A tryptophan is the landmark of this site on the MI domain-containing protein from Rotaria sordida. It sits in a mostly helical surface, among aliphatic, polar and charged side chains. The binder is a nanobody, and the target sequence may cover just one domain of the full protein.

Target sequence: MIHLGKTISTNTDPEQCAFKLLQMDLNPQQEMELCQMIMDICVQRRTYEAFFGLLSQALCVFKKEYVQYFEKLIQVQYKTGHGLENVKLRSAAKLFTHLLVTNTMSWAALDHIPIAEEDKTSTSAKFLKMLLSEVIQHLSEPHEIIL

Starting nanobody: QVQLVESGGGLVQAGGSLRLSCAASGRTSGILLYGWFRQAQGKEREFVATIFTIGGRTYYTNSVKGRFTISRDDATNTVYLQMNSLKPEDTAIYYCAAFVRLSDEGLDPDNLDIYWGQGTQVTVSS

A model of the two together, with the target as the first chain:
């Protein structure tokens, strides 16, 4: 785990970082823990850094099994609702937005969202609104559309 | 306030087709996207399809890709879900949703709200 964190923190090229991480011969449990670590480091930064979305995308492109780990992470985020501050929640939303709008992660990851109109203040509703606001902002920007 | 009214549900045999409609009324100018969700008996509500008002981009859950098409008519504020090649597992109550900007002050989550219709039943017999 310490080696994974150092590799993520010291590399500036997402694809080179992904190659290094994949050479570590991780088992599936360790691969899931790696994806959680990427998210944790991402949200601890002062502001969102595009490196984290690009690193996550590179892992999923290089090894397709990583897609299901990130799909699990988004579901955990909206179900357990750890009380992230809005800035950190927005950083998580930006990472997942990158995966959704690049078609790296399937929109099926939004299946089973527990959304009821009467529970608009729930943690899952707040995260969903944050996520969709980031997608809308991305789609509203020129030249950000993925063909 | 936005009101959504779904229609077009019913009973259909496997392999058949249905077209659902969702008519939006009220303060519709702030709608940023529409979605279709469905809830089978005993299950949580799940995402089916969405359409964004800017650019008209559409997205689908994997199980309906190639079979379902979401579309919208801006002039009537109506969203459609064309459902083809229906399967028994498509049986559910289908809900329309609209994500609405509450003011011109931006897209923060406090400035967004979600409105739901009452749902329309789709039943696909084997």
């Amino acid at each position: 785990m310490i080696h994974l964190g150092k590799t993520i923190s010291t590399n500036t090229d997402p694809e080179q970082c992904a190659f290094k991480l994949l050479q570590m011969d991780l088992n599936p449990q360790q691969e899931m823990e790696l994806c959680q670590m990427i998210m944790d480091i991402c949200v601890q930064r002062r502001t969102y850094e595009a490196f984290f979305g690009l690193l996550s995308q590179a892992l999923c492109v290089f090894k397709k099994e990583y897609v299901q780990y990130f799909e699990k992470l988004i579901q955990v985020q909206y179900k357990t609702g750890h009380g992230l501050e809005n800035v950190k929640l927005r950083s998580a939303a930006k990472l997942f937005t990158h995966l959704l709008v690049t078609n790296t992660m399937s929109w099926a990851a939004l299946d089973h969202i527990p959304i009821a109109e009467e529970d608009k203040t729930s943690t899952s509703a707040k995260f969903l609104k944050m996520l969709l606001s980031e997608v809308i902002q991305h789609l509203s920007e020129p030249h950000e559309i993925i063909l | 306030q936005v009101q959504l009214v779904e229609s077009g549900g019913g009973l259909v045999q496997a392999g058949g087709s249905l077209r659902l409609s969702c008519a939006a009324s009220g303060r519709t100018s702030g709608i940023l996207l529409y979605g279709w969700f469905r809830q089978a008996q005993g299950k949580e509500r799940e995402f089916v399809a969405t359409i964004f008002t800017i650019g008209g981009r559409t997205y689908y859950t994997n199980s309906v890709k190639g079979r379902f098409t979401i579309s919208r008519d801006d002039a009537t504020n109506t969203v459609y879900l064309q459902m083809n090649s229906l399967k028994p597992e498509d049986t559910a109550i289908y809900y329309c949703a609209a994500f609405v900007r509450l003011s011109d002050e931006g897209l923060d989550p406090d400035n967004l709200d979600i409105y739901w219709g009452q749902g329309t039943q789709v039943t696909v017999s084997s």

Every structure here is generated by a model and every effect on binding is predicted from those structures, with nothing measured. Residues are numbered sequentially along each chain, without an antibody numbering scheme. Each mutant is built on the best design so far, the current lead, and compared with it.

## Mutant 1: F52V and I54G

The F52V, I54G variant is predicted to bind less tightly than the current lead. In the binder's CDR2, F52 rests against target W107 (the landmark tryptophan), V135, I136 and L139, while I54 only grazes target L139 and S140. The mutant cannot be placed reliably, so its contacts are unknown. Both edits remove hydrophobic surface, and either could be responsible.

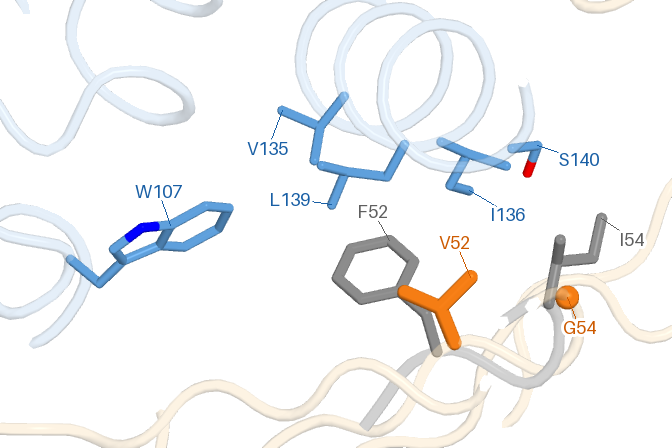
F52V and I54G near target W107, V135, I136, L139 and S140, with old side chains gray, new ones orange and target residues blue. Here and below, any dashes link polar atoms that lie close in one sampled model; the text follows the consensus of the predictions, so the two can differ.

## Mutant 2: Y59V

For Y59V, the model expects binding to fall. Binder Y59, also in CDR2, lies against target W107, and with valine there the binding geometry becomes uncertain. A short, branched side chain probably cannot replace the broad face that a ring offers a tryptophan.

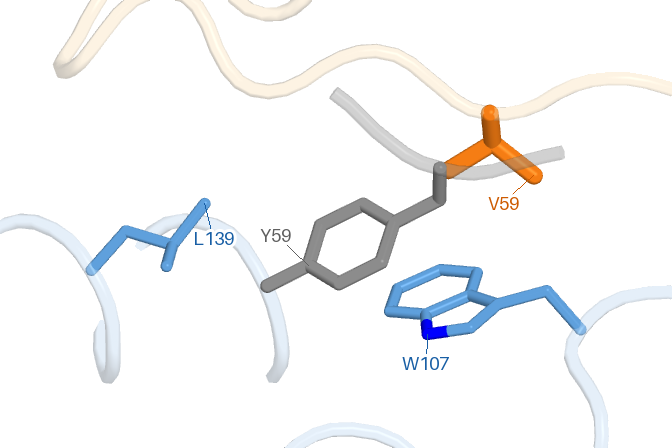
Y59V beside target W107 and L139.

## Mutant 3: T50K and D108E

Introducing T50K and D108E is predicted to lower binding. Binder T50 in CDR2 brushes target W107, and D108 in CDR3 forms a salt bridge with target R90. No dependable pose emerges for the mutant. Lysine may crowd the tryptophan, or the longer glutamate may misplace its charge, but the pair does not separate these possibilities.

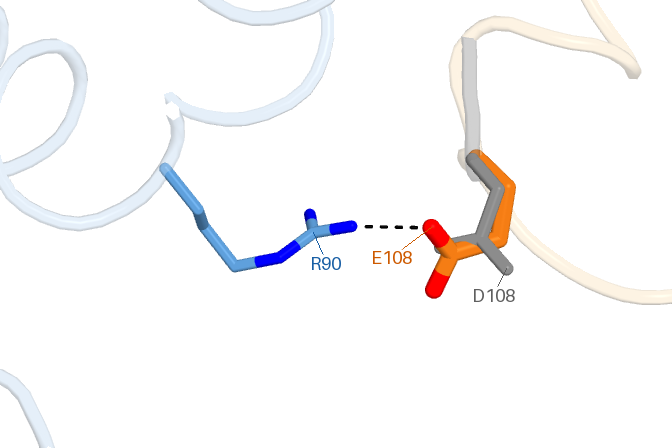
D108E with target R90.

## Mutant 4: D113Y

In the D113Y variant, predicted recognition of the target is far poorer than in the current lead. Binder D113 in CDR3 forms a salt bridge with target K129, and the mutant has no trustworthy placement. Tyrosine removes the negative charge and adds a bulky ring, either of which could be costly beside this lysine.

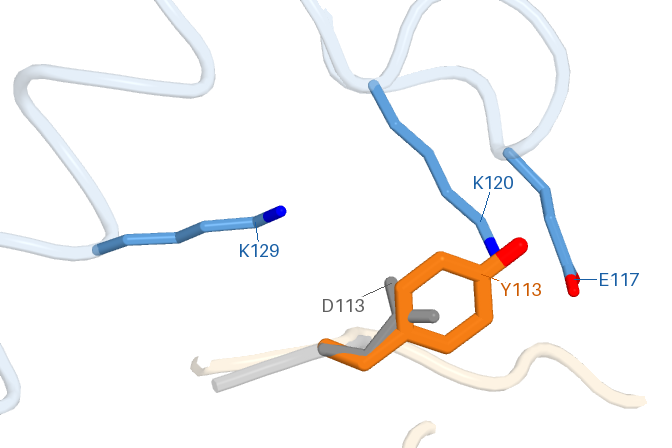
D113Y laid onto the earlier design's pose, with target E117, K120 and K129.

## Mutant 5: Y59N

The Y59N variant is expected to bind less tightly than the current lead. The tyrosine's contact with target W107 again gives way to an unresolved interface. Asparagine is small and polar where valine is small and greasy, which suggests that the shared problem is the missing ring.

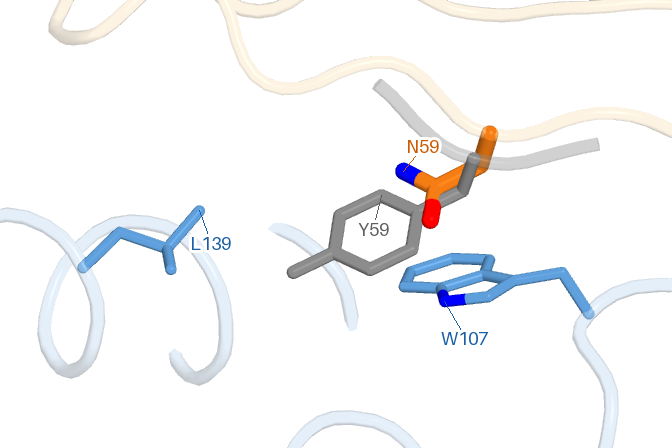
Y59N next to target W107 and L139.

## Mutant 6: F52M and L107T

For F52M with L107T, the model expects binding to fall sharply. Binder F52 covers the hydrophobic patch around target W107. Binder L107, in CDR3, leans on target S133 and Q137, and its backbone hydrogen-bonds to S133. The model settles on no arrangement for the mutant, and with two contact regions altered, neither edit can be singled out.

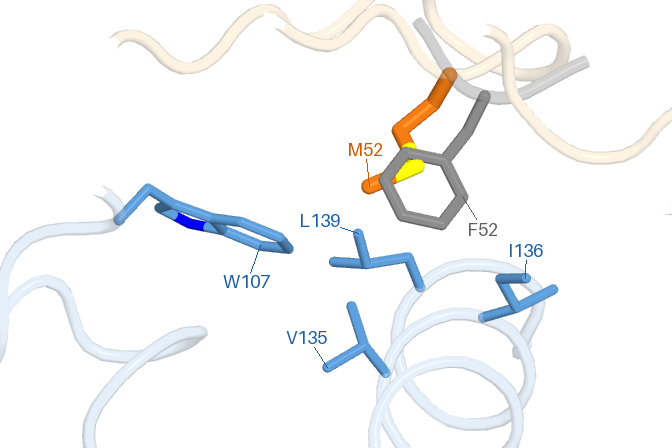
F52M among target W107, V135, I136 and L139.

## Mutant 7: R57I and I114N

Introducing R57I and I114N is predicted to weaken binding. Binder R57 in CDR2 makes only glancing contact with target L139, while I114 in CDR3 sits against target K129. The mutant's contacts cannot be read with confidence. Asparagine may suit the lysine's hydrocarbon stem less well than isoleucine does, though losing the arginine could also matter.

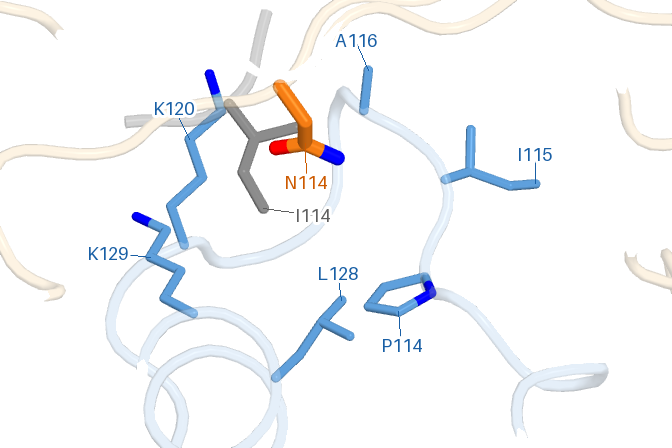
I114N near target P114, I115, A116, K120, L128 and K129.

## Mutant 8: F52L

In the F52L variant, modelled recognition is far poorer than in the current lead. This single edit replaces the binder ring that touches target W107, V135, I136 and L139, and no convincing complex results. Leucine is still hydrophobic, so the patch seems to need the shape and reach of phenylalanine.

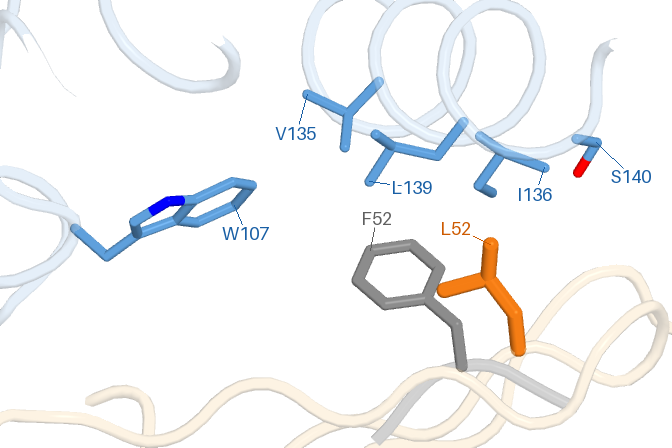
F52L facing target W107, V135, I136, L139 and S140.

## Mutant 9: Y59W

The Y59W variant is predicted to hold the target less tightly than the current lead. Where binder Y59 meets target W107, tryptophan yields no well-defined fit. Aromatic character alone is therefore not enough, perhaps because the double ring is too large for the space.

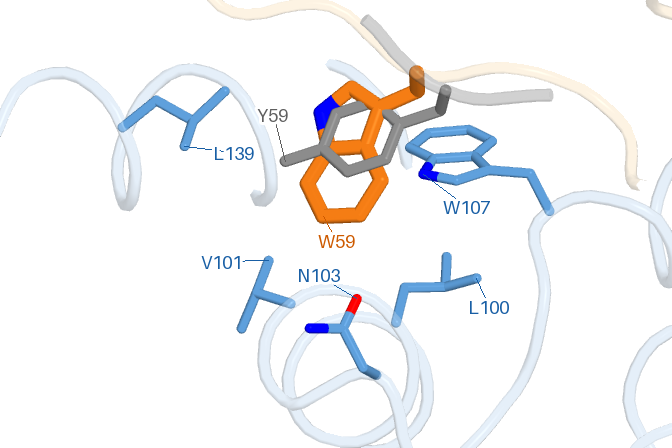
Y59W with target L100, V101, N103, W107 and L139.

## Mutant 10: L107E

For L107E, the model expects a steep fall in binding. The binder's leucine contacts target S133 and Q137, and the glutamate mutant has no reliable pose. A side-chain edit need not break the backbone hydrogen bond to S133, so a likelier cost is burying a charge against neutral residues.

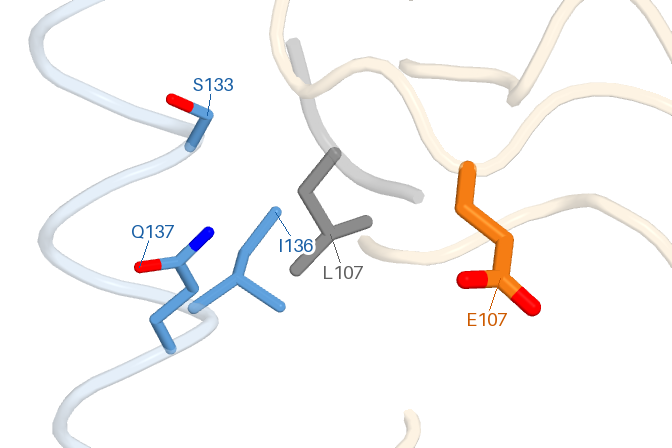
L107E laid onto the earlier design's pose, with target S133, I136 and Q137.

## Mutant 11: I114F

Introducing I114F is predicted to raise binding. Binder I114 rests on target K129, whereas F114 settles against target L128 and L132. The larger ring appears to reach a hydrophobic surface that isoleucine leaves unused. This mutant becomes the current lead, and I114F is carried forward.

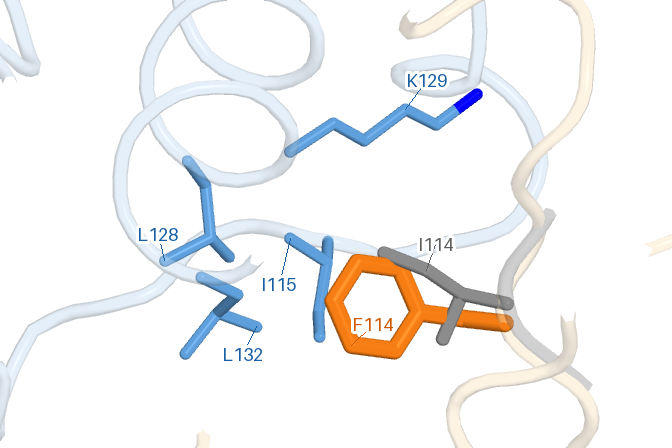
I114F beside target I115, L128, K129 and L132.

## Mutant 12: L32T and F114L

In the L32T, F114L variant, predicted recognition is much poorer than in the current lead. Binder L32 in CDR1 touches target I136, and F114 covers target L128 and L132. The mutant's position on the target is uncertain. Both edits shrink a hydrophobic contact, and this pair alone cannot apportion the loss.

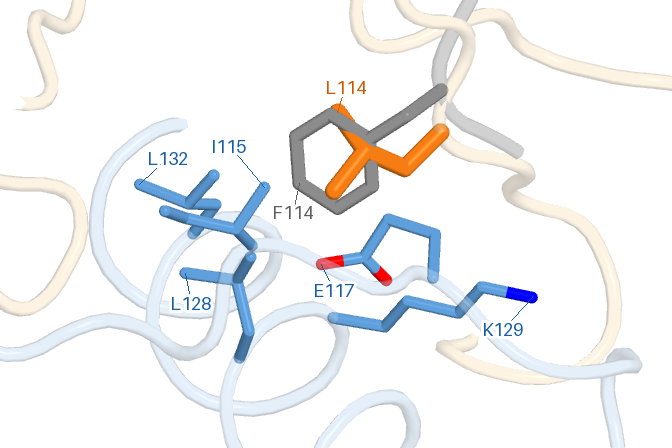
F114L near target I115, E117, L128, K129 and L132.

## Mutant 13: F114L

The F114L variant is expected to bind less tightly than the current lead. Leucine leaves target L128 and L132 and merely skims target K120. Target K129 also loses its contact with binder P109 and its salt bridge with binder D113, although framework R45 gains a contact with target I115. The ring thus seems to help seat CDR3. The larger drop in the previous mutant suggests that L32T adds a cost of its own.

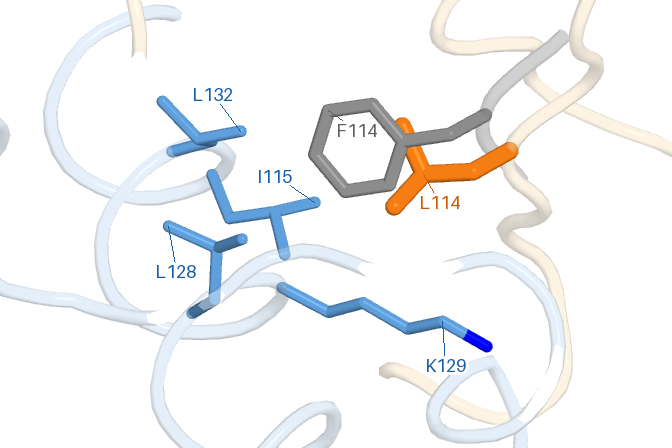
F114L with target I115, L128, K129 and L132.

## Mutant 14: F52V

For F52V alone, the model expects binding to fall. Valine gives up the ring's contacts with target W107, V135 and I136, and only just reaches L139. Binder L33 shifts from target L132 to I136, and binder R45 meets target A116, apparently without making up the difference. As with leucine, an aliphatic side chain seems unable to fill this patch.

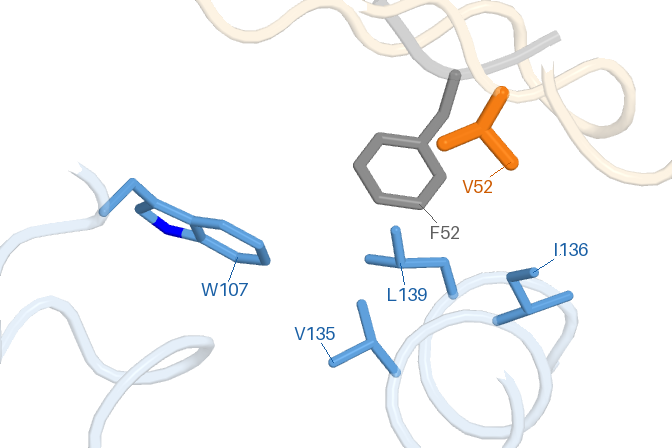
F52V facing target W107, V135, I136 and L139.

## Mutant 15: Y59F

Introducing Y59F is predicted to strengthen binding. The binder keeps its ring against target W107 and loses only the hydroxyl. Elsewhere, binder D113 switches its salt bridge from target K129 to K120, and F114 adds a contact with K129. A plain six-membered ring may suit this hydrophobic spot best, though the contacts do not establish why. This mutant becomes the current lead, carrying I114F and Y59F.

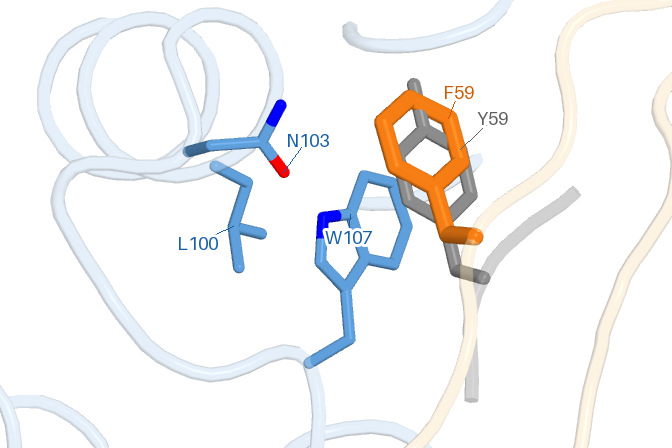
Y59F beside target L100, N103 and W107.

## Mutant 16: L33M and G106D

In the L33M, G106D variant, predicted recognition is improved over the current lead. Methionine in the binder's CDR1 touches target L132, just as leucine does. Neither glycine nor aspartate at CDR3 position 106 makes a lasting target contact, and binder F114 loses its contact with target K129. These contacts do not explain the gain, and neither edit can take sole credit. Both are carried forward in what is now the current lead.

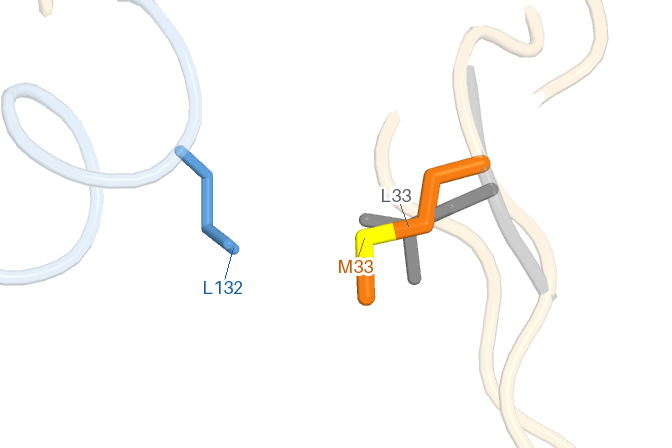
L33M against target L132.

## Mutant 17: F59S

The F59S variant is predicted to bind far less tightly than the current lead, in which binder F59 contacts both target V101 and W107. Serine still touches W107 and even hydrogen-bonds to it, but no longer reaches V101. Binder R57 loses a salt bridge with target E144, while D113 regains one with target K129. The new polar contacts seem to be poor compensation for the ring's hydrophobic cover.

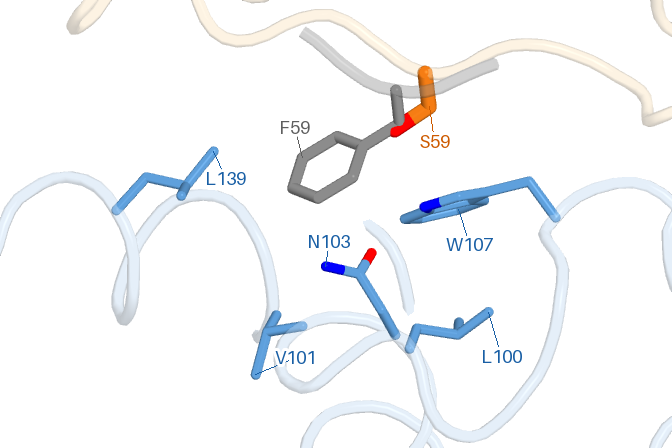
F59S with target L100, V101, N103, W107 and L139.

## Mutant 18: F59H and F99N

For F59H with F99N, the model expects a large fall in binding. Binder F59 lies on target V101 and W107, and F99 in CDR3 spans target K129, L132 and I136. No credible pose is found for the mutant. Both edits put polar groups against largely nonpolar surfaces, a plausible cost that cannot be divided between them.

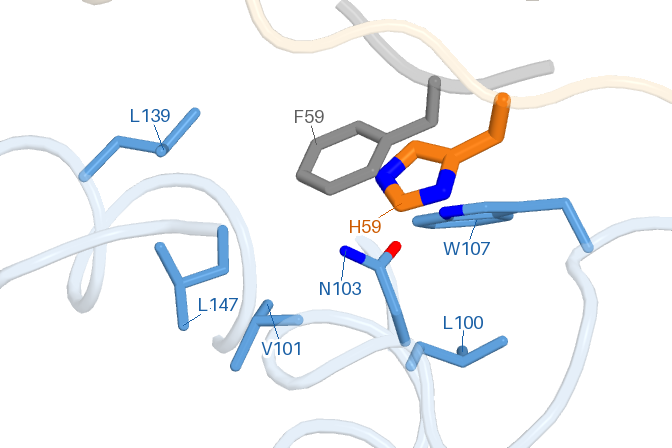
F59H among target L100, V101, N103, W107, L139 and L147.

## What this target wants

The best design overall is mutant 16, which carries L33M, Y59F, G106D and I114F. It is predicted to bind far better than the starting nanobody, and its modelled interface is a confident one.

Final nanobody: QVQLVESGGGLVQAGGSLRLSCAASGRTSGILMYGWFRQAQGKEREFVATIFTIGGRTFYTNSVKGRFTISRDDATNTVYLQMNSLKPEDTAIYYCAAFVRLSDEDLDPDNLDFYWGQGTQVTVSS

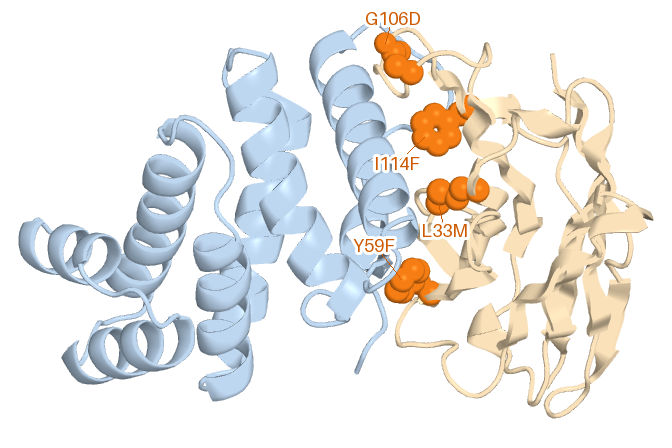
The final complex, with the target pale blue, the binder pale orange and the side chains that differ from the start as orange spheres.

The predictions favor phenylalanine at three binder positions: 52, over target W107, V135, I136 and L139; 59, against target V101 and W107; and 114, on target L128 and L132. Binder F99, L32 and M33 extend this hydrophobic cover across target L132 and I136, although their edits come only in pairs, so their individual needs are less certain.

Around that core, the predictions favor leucine over glutamate at binder 107, whose backbone hydrogen-bonds to target S133. They also favor aspartate over tyrosine at binder 113, near target K120 and K129, even though its salt bridge is not a steady feature of the final model. Binder R57 reaches target E144 with a salt bridge, but is never tested alone.

The changes the predictions disfavor are aliphatic replacements for the rings at binder 52 and 114, small or polar side chains at 59, and the bulkier tryptophan there. Above all, this target appears to want close-fitting, nonpolar rings on its hydrophobic patches.